# Mutational analysis of an antibody Fv against a KTSC domain-containing protein

Target, a KTSC domain-containing protein: MNLKPVSSSRMNAVGWENNTMFIKFKDGSVYAYMNVSESHYIDFINSPSLGSALARFDKIHPYHRV

Starting Fv, with the heavy chain (HC) and light chain (LC) each numbered sequentially: VH: QVQLQQPGAELVQPGTSVRLSCKASGYTFTNHFMHWVKQRPGQGLEWIGEIYPYDGSVNYNEKFKTKATLTVDKSSSTAYMQLSSLTSEDSAVYYCTRSDIKHSVMEYWGQGTLVTVSA VL: DIQMTQSPASLSASVGETVTITCRASGNVDGSIAWYQQKQGKSPQLLVYNNKKLADGVPSRFSGSESGTQYSLKINSLQPEDFGSYYCQHSDEKTWTFGSGTKLELK

The predicted pose of the binder on its target:
Amino acid sequence: MNLKPVSSSRMNAVGWENNTMFIKFKDGSVYAYMNVSESHYIDFINSPSLGSALARFDKIHPYHRV
Amino acid sequence: QVQLQQPGAELVQPGTSVRLSCKASGYTFTNHFMHWVKQRPGQGLEWIGEIYPYDGSVNYNEKFKTKATLTVDKSSSTAYMQLSSLTSEDSAVYYCTRSDIKHSVMEYWGQGTLVTVSA
Amino acid sequence: DIQMTQSPASLSASVGETVTITCRASGNVDGSIAWYQQKQGKSPQLLVYNNKKLADGVPSRFSGSESGTQYSLKINSLQPEDFGSYYCQHSDEKTWTFGSGTKLELK
Repeated sequence: MNLKPVSSSRMNAVGWENNTMFIKFKDGSVYAYMNVSESHYIDFINSPSLGSALARFDKIHPYHRV
Repeated sequence: QVQLQQPGAELVQPGTSVRLSCKASGYTFTNHFMHWVKQRPGQGLEWIGEIYPYDGSVNYNEKFKTKATLTVDKSSSTAYMQLSSLTSEDSAVYYCTRSDIKHSVMEYWGQGTLVTVSA
Repeated sequence: DIQMTQSPASLSASVGETVTITCRASGNVDGSIAWYQQKQGKSPQLLVYNNKKLADGVPSRFSGSESGTQYSLKINSLQPEDFGSYYCQHSDEKTWTFGSGTKLELK
């Protein structure tokens, strides 16, 4: 899957597939966020602050390191 | 294991500059932000700024923008903070601390350097 | 910028008591709140991240919670090693802000 570059102090790229959001961080680590609908993913990538959006997603969605 | 080594103390004169060092080991130095935190005796913690060693980019607390300069030496895995135009208000313990990039928290701390600006 | 107002500034308690320390954010912080412990003469240590997740090795008697713009650290059944200073901390993409601190002293 091709992750799309994003502008963030911590994140390099984000992608979505099969209700799963993927985030690649600047240290090269990749995390999968489960149960993310496409509409929630679109809200995430269009957020004025990806760091704040990530904090909200951390509270709502299970995630694990890939 | 992750370690951040700082000198224990620096005694300096008012009006001069000092450069504090933070030697990192046990991880890939360029992959993690390094932060600097000030603590005056009996006082709380103040964030000074951060540097991303990969490209040397910095982000400062506005309060410290003209006081502190953050740099790194990638070849020695060492972060530096220069404090300029020292006054008694700069007498404090200065910590380096590495953040965890996913959770954005300061997970590892140096032991701190006590800077004393003699009046 | 978001300010973190921490209370109380100091607190005296006995071993075995339960205490709560609070931080109030000046606005909506959507971001994560962390809590740090600093023992006398030592570096701070992370206790809680993401408002209520315990860092590795932190005893379960510590717990974090949130309600609106208020964030709390609760310490159940204080132990001798729990005395020291506690700081909340907020971060966003660019700014890191510590609360003013709470000194927890043995009564």

All structures and effects on binding are computed predictions, and none has been tested experimentally.

## 1. HC I101→K

HC I101, in CDR-H3, lies against target R10, F25, K26 and D27, and its backbone hydrogen-bonds to R10. The variant's affinity is estimated to be far lower than that of the starting design, which remains the template. No reliable binding geometry emerges. Lysine probably suffers from placing a positive charge beside target R10, K26 and the nonpolar F25.

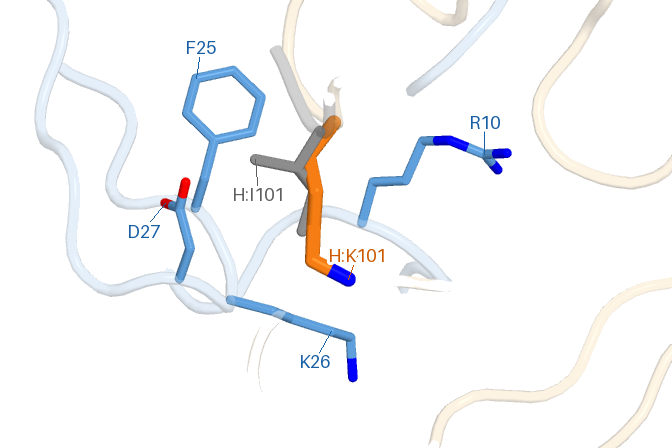
HC I101→K, with the old side chain in gray, the new one in orange, and target R10, F25, K26 and D27 in blue. In every panel, a dashed line is a polar contact in that particular model; the text counts only contacts that most of the models share.

## 2. HC K102→W/LC D30→Q

HC K102, in CDR-H3, contacts target F25, Y31 and Y63, hydrogen-bonds to Y33 and forms a salt bridge with D58, while its backbone bonds to R10. LC D30, in CDR-L1, pairs with target R56. Against the template, the variant loses heavily on predicted affinity and is discarded. Its placement on the target is uncertain. Removing both charged partners is a plausible cause, although their effects cannot be separated.

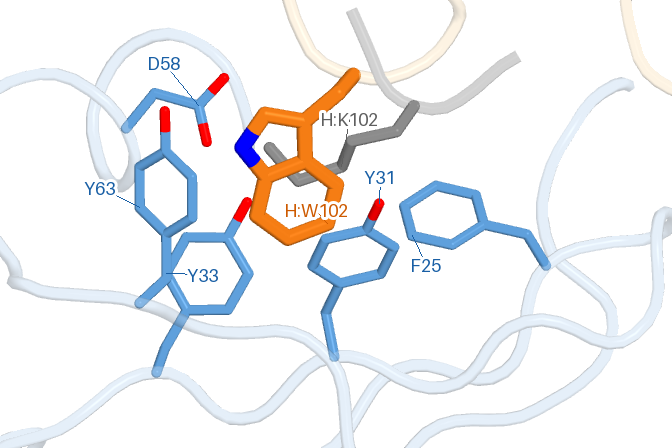
HC K102→W among target F25, Y31, Y33, D58 and Y63.

## 3. HC N31→S

HC N31, in CDR-H1, rests against target D27. Modeling suggests that serine leaves recognition essentially unaffected, so the template stands. Serine keeps the contact, implying that either small polar residue is adequate. Elsewhere, LC N50 gains a hydrogen bond to target Y63, and HC S104 loses contact with target R10.

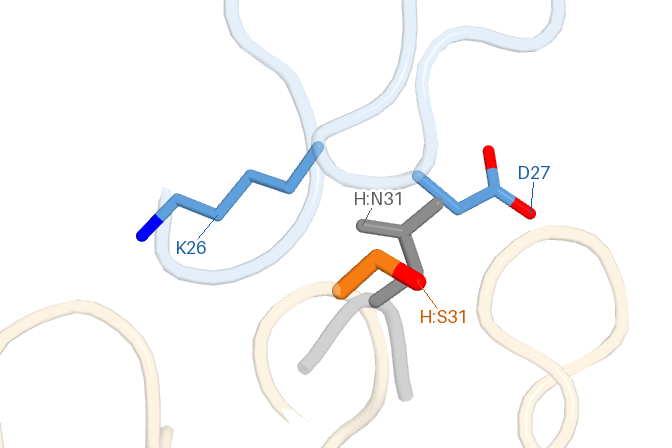
HC N31→S beside target K26 and D27.

## 4. HC I101→G/LC N50→H

This round removes the HC I101 side chain from the patch around target F25 and replaces LC N50, a CDR-L2 residue that grazes target D58 and Y63. The pair is predicted to hurt binding and is dropped. The new contacts cannot be assigned reliably. Glycine may cost nonpolar packing and loosen CDR-H3, but the histidine could also contribute.

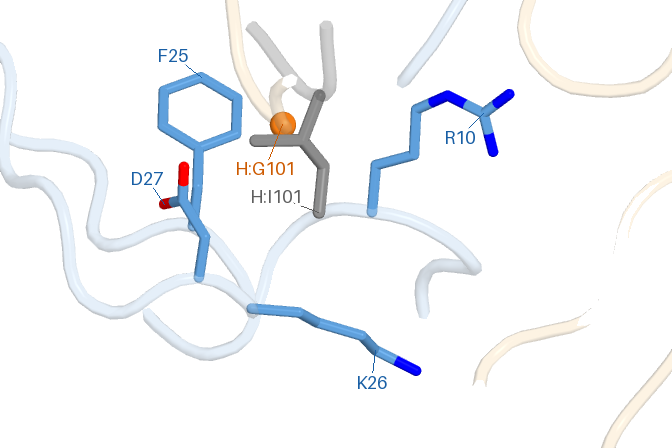
HC I101→G with target R10, F25, K26 and D27.

## 5. HC S104→P/LC E93→D

HC S104, in CDR-H3, contacts target R10, and LC E93, in CDR-L3, hydrogen-bonds to target S8, S9 and G51. The variant's affinity is estimated to be higher than the template's, and it becomes the new template.

Proline stays against target R10. Aspartate keeps the bonds to target S8 and the G51 backbone but loses those to S9, and LC K53 loses its bond to target Y63. These contacts do not explain the gain. Proline may stiffen the loop in a favorable shape, though neither mutation is tested alone.

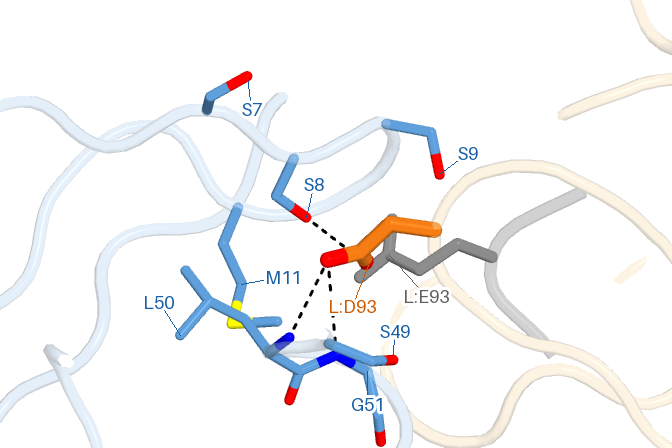
LC E93→D near target S7, S8, S9 and G51.

## 6. HC N31→D/HC Y52→L/LC S32→G

HC N31 touches target D27. HC Y52, in CDR-H2, lies along target K26 and hydrogen-bonds to the D27 backbone, while LC S32, in CDR-L1, skims target A55. Against the template, the variant loses by a wide margin on predicted affinity and is set aside. No dependable complex is obtained. Repulsion between the new aspartate and target D27 is one possible cause, and loss of the tyrosine is another.

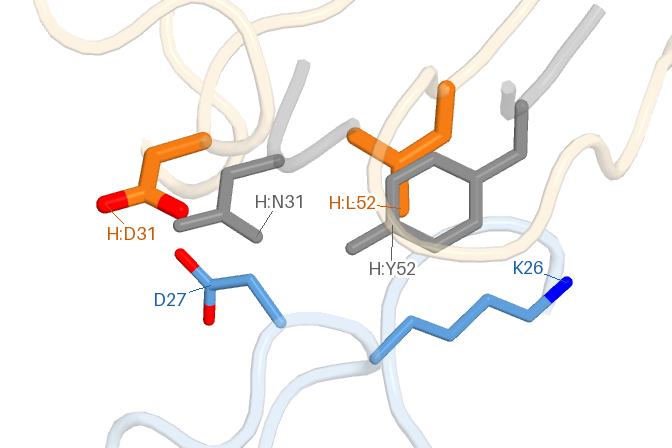
HC N31→D/HC Y52→L beside target K26 and D27.

## 7. HC Y52→Q

HC Y52, the partner of target K26 and the D27 backbone, now changes alone. Modeling suggests that glutamine severely hinders recognition, so tyrosine is retained. The binding mode is unresolved. Glutamine can still form hydrogen bonds, which suggests that the broad ring against the lysine chain is what matters. Its loss may also account for round 6.

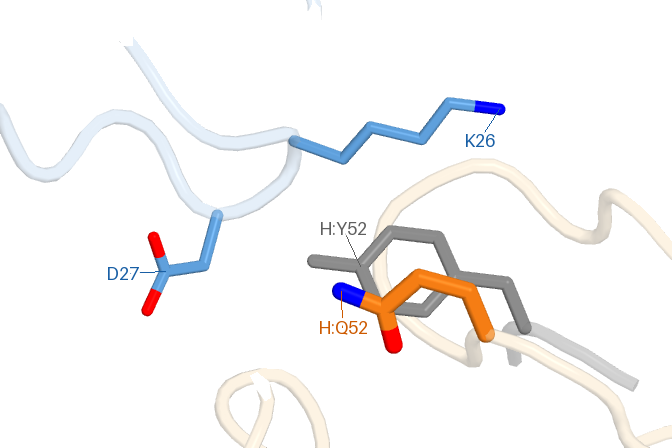
HC Y52→Q beside target K26 and D27.

## 8. HC F33→L/HC D55→L

Leucine replaces both HC F33, which contacts target S9 from CDR-H1, and HC D55, which just reaches target K26 from CDR-H2. The combination is expected to hurt binding and is not kept. HC L33 still meets target S9, but HC L55 makes no lasting contact, and HC I101 separates from target K26. New CDR-L3 contacts with target S49 and G51 apparently fail to compensate. Losing the ring, the negative charge or both could be responsible.

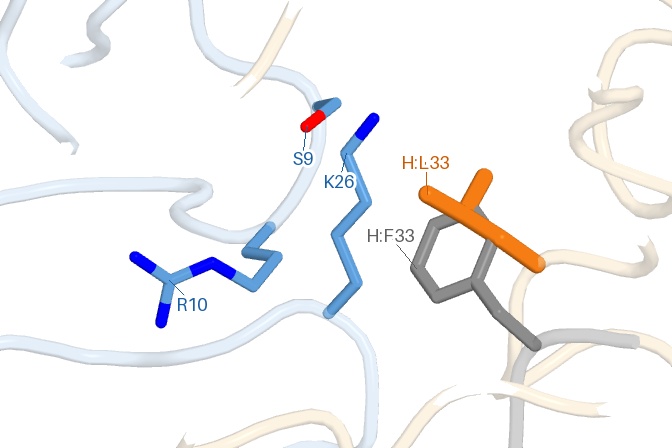
HC F33→L with target S9, R10 and K26.

## 9. HC S57→F/LC N50→T

HC S57, in CDR-H2, makes marginal contact with target K26, as LC N50 does with target D58. The variant's affinity is estimated to be close to that of the template, which is retained. Phenylalanine settles against target S9, while threonine finds no stable partner. LC K53 regains its bond to target Y63, but HC I101 loses contact with target K26, so small gains and losses may cancel.

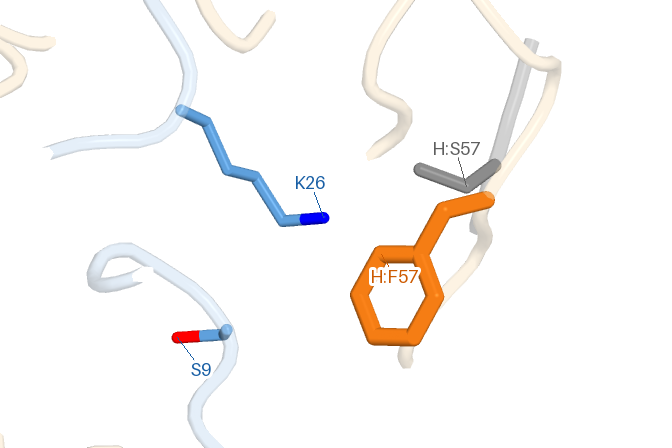
HC S57→F with target S9 and K26.

## 10. HC K102→L/LC D30→E

HC K102 reaches past the target's aromatic residues to D58, and LC D30 pairs with target R56. Against the template, the variant loses on predicted affinity and is discarded.

LC E30 preserves the salt bridge and touches target S52. HC L102 still contacts target F25, Y31 and Y63, but the bonds to R10, Y33 and D58 disappear. The lysine replacement is therefore the likelier cause, suggesting that nonpolar packing alone does not satisfy this site.

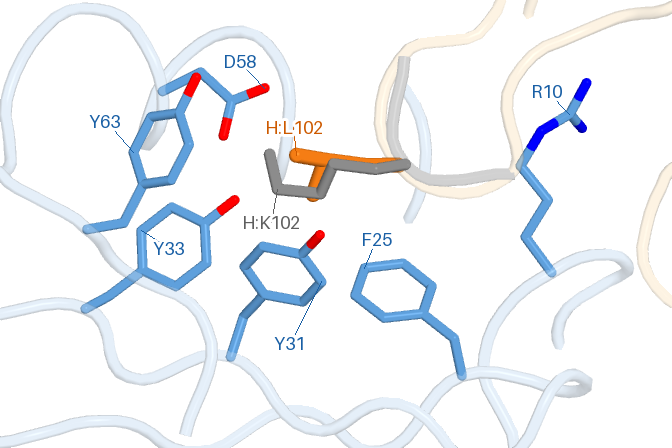
HC K102→L among target R10, F25, Y31, Y33, D58 and Y63.

## 11. HC I101→P/LC D93→E

HC I101 covers target R10, F25, K26 and D27, and LC D93, here returned to glutamate, bonds to target S8 and G51. Modeling suggests little effect on recognition, and the template is unchanged. Proline keeps the backbone bond to target R10 and the contacts with F25 and D27, while LC E93 recovers a backbone bond to target S9. Proline may be tolerated because it offers nonpolar surface, which glycine lacks, without lysine's charge.

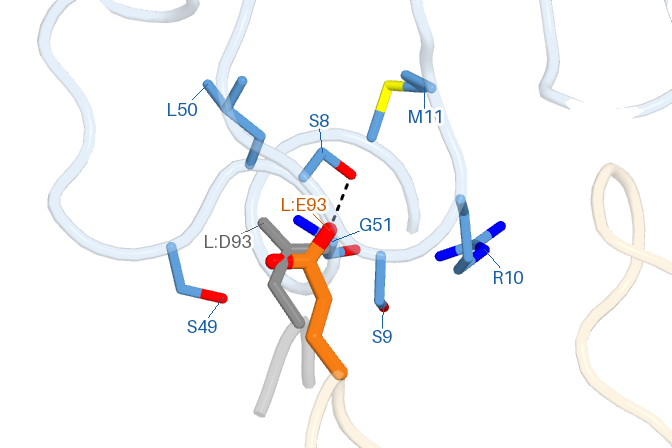
LC D93→E near target S8, S9, R10 and G51.

## 12. HC N31→K/HC I101→P/LC G31→S

This round alters HC N31 beside target D27, HC I101 on the target F25 patch, and LC G31 in CDR-L1, whose backbone bonds to target K59. Together the mutations are predicted to help binding, and all three enter the template.

HC K31 lies against target D27, and HC P101 behaves as in round 11. LC S31 only brushes target A55 and K59. Nearby, HC F33 gains contact with target R10, and HC Y52 bonds to the target K26 backbone. Attraction between lysine and target D27 may contribute, but no salt bridge appears and no mutation is isolated.

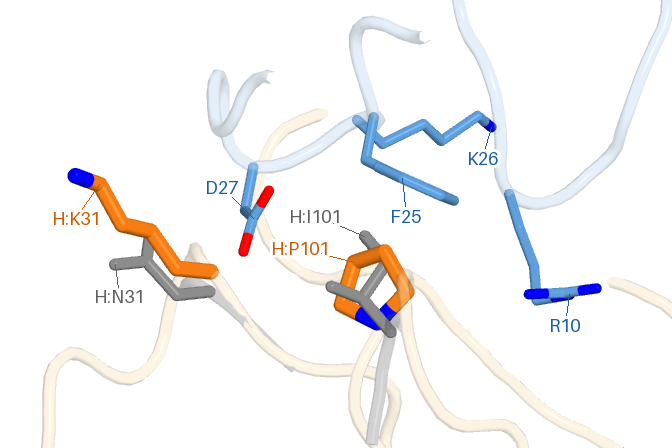
HC N31→K/HC I101→P with target R10, F25, K26 and D27.

## 13. HC S57→E

HC S57 sits at the edge of contact with target K26. The glutamate variant's affinity is estimated to be higher than the template's, and the mutation is carried forward. HC E57 forms a salt bridge with target K26, the likely source of the gain. Glutamate combines reach with a complementary charge that neither serine nor the phenylalanine of round 9 provides.

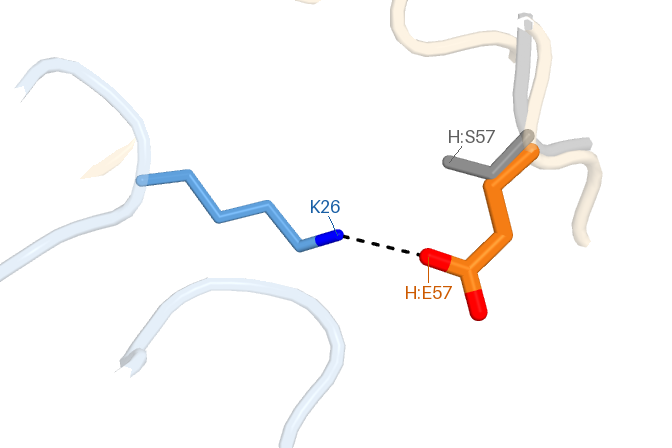
HC S57→E beside target K26.

## 14. HC H103→Y/LC N51→F

HC H103, in CDR-H3, lightly touches target Y63, and LC N51, in CDR-L2, grazes target K59. Against the template, the variant ties on predicted affinity and is not adopted. Tyrosine only skims target Y31 and Y63, and phenylalanine makes no persistent contact, although LC S31 gains a hydrogen bond to target K59. Both rings may be too peripheral to add useful packing.

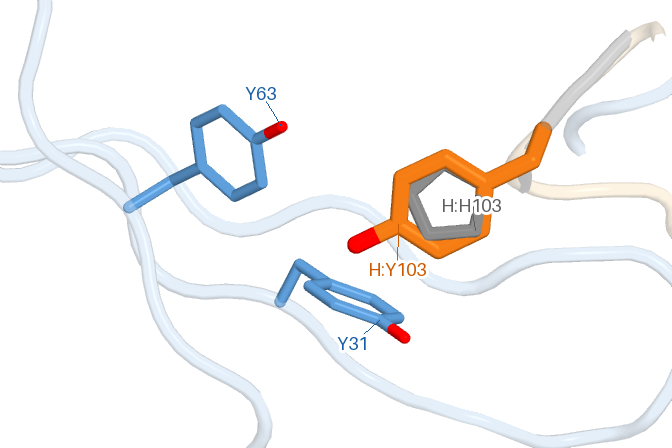
HC H103→Y near target Y31 and Y63.

## 15. HC Y54→G/HC H103→Y

Here the replacement of HC H103, at the fringe of target Y63, accompanies that of HC Y54, a CDR-H2 residue without a consistent target contact. The pair is predicted to help binding and joins the template. HC G54 has no steady partner either, HC Y103 again only skims target Y31 and Y63, and HC Y52 loses its bond to the target K26 backbone. The contacts leave the gain unexplained. Glycine may let CDR-H2 adjust, but round 14 also changes LC N51 and so cannot isolate its effect.

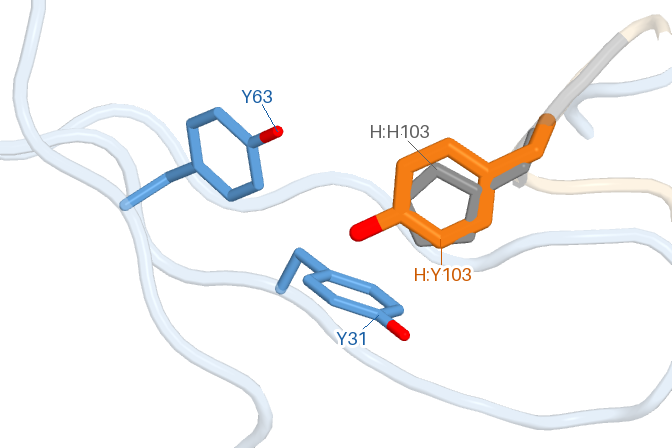
HC H103→Y alongside target Y31 and Y63.

## Final design and interface requirements

The round 15 variant is the best overall, with predicted binding far stronger than the starting design's. It carries HC N31→K/Y54→G/S57→E/I101→P/H103→Y/S104→P and LC G31→S/E93→D.

Final sequence: VH: QVQLQQPGAELVQPGTSVRLSCKASGYTFTKHFMHWVKQRPGQGLEWIGEIYPGDGEVNYNEKFKTKATLTVDKSSSTAYMQLSSLTSEDSAVYYCTRSDPKYPVMEYWGQGTLVTVSA VL: DIQMTQSPASLSASVGETVTITCRASGNVDSSIAWYQQKQGKSPQLLVYNNKKLADGVPSRFSGSESGTQYSLKINSLQPEDFGSYYCQHSDDKTWTFGSGTKLELK

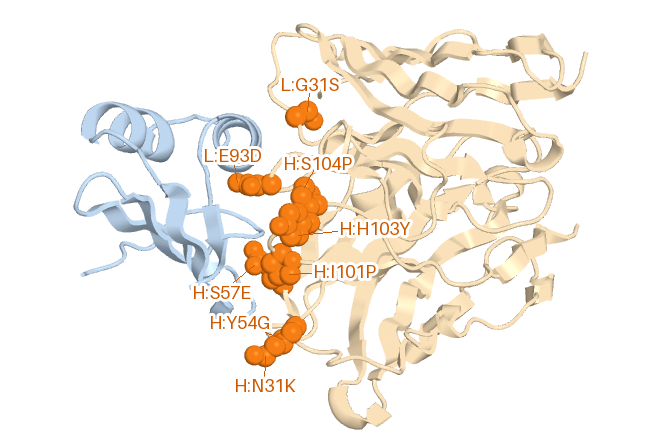
The final complex, with the target in pale blue, the binder in pale orange and side chains that differ from the start as orange spheres.

The predictions favor an interface centered on CDR-H3. Lysine at HC 102 both packs among the target's aromatic rings and reaches Y33 and D58. HC 101 suits isoleucine or proline against target F25, and proline fits at HC 104 against target R10. Target K26 is best met by aromatic and acidic side chains: in the final model, HC F33 and Y52 flank it while HC D55 and E57 form salt bridges. HC 31 accepts asparagine, serine or lysine beside target D27.

On the light chain, the modeled interface uses acids at LC 30 and framework position LC 66 against target R56 and K59, and either aspartate or glutamate at LC 93 against target S8 and G51.

The clearest choices to avoid are lysine at HC 101 and replacement of the HC Y52 ring. On the weaker evidence of combined mutations, the predictions also disfavor glycine at HC 101, hydrophobic substitutes for HC K102, and leucines at HC 33 and 55 together.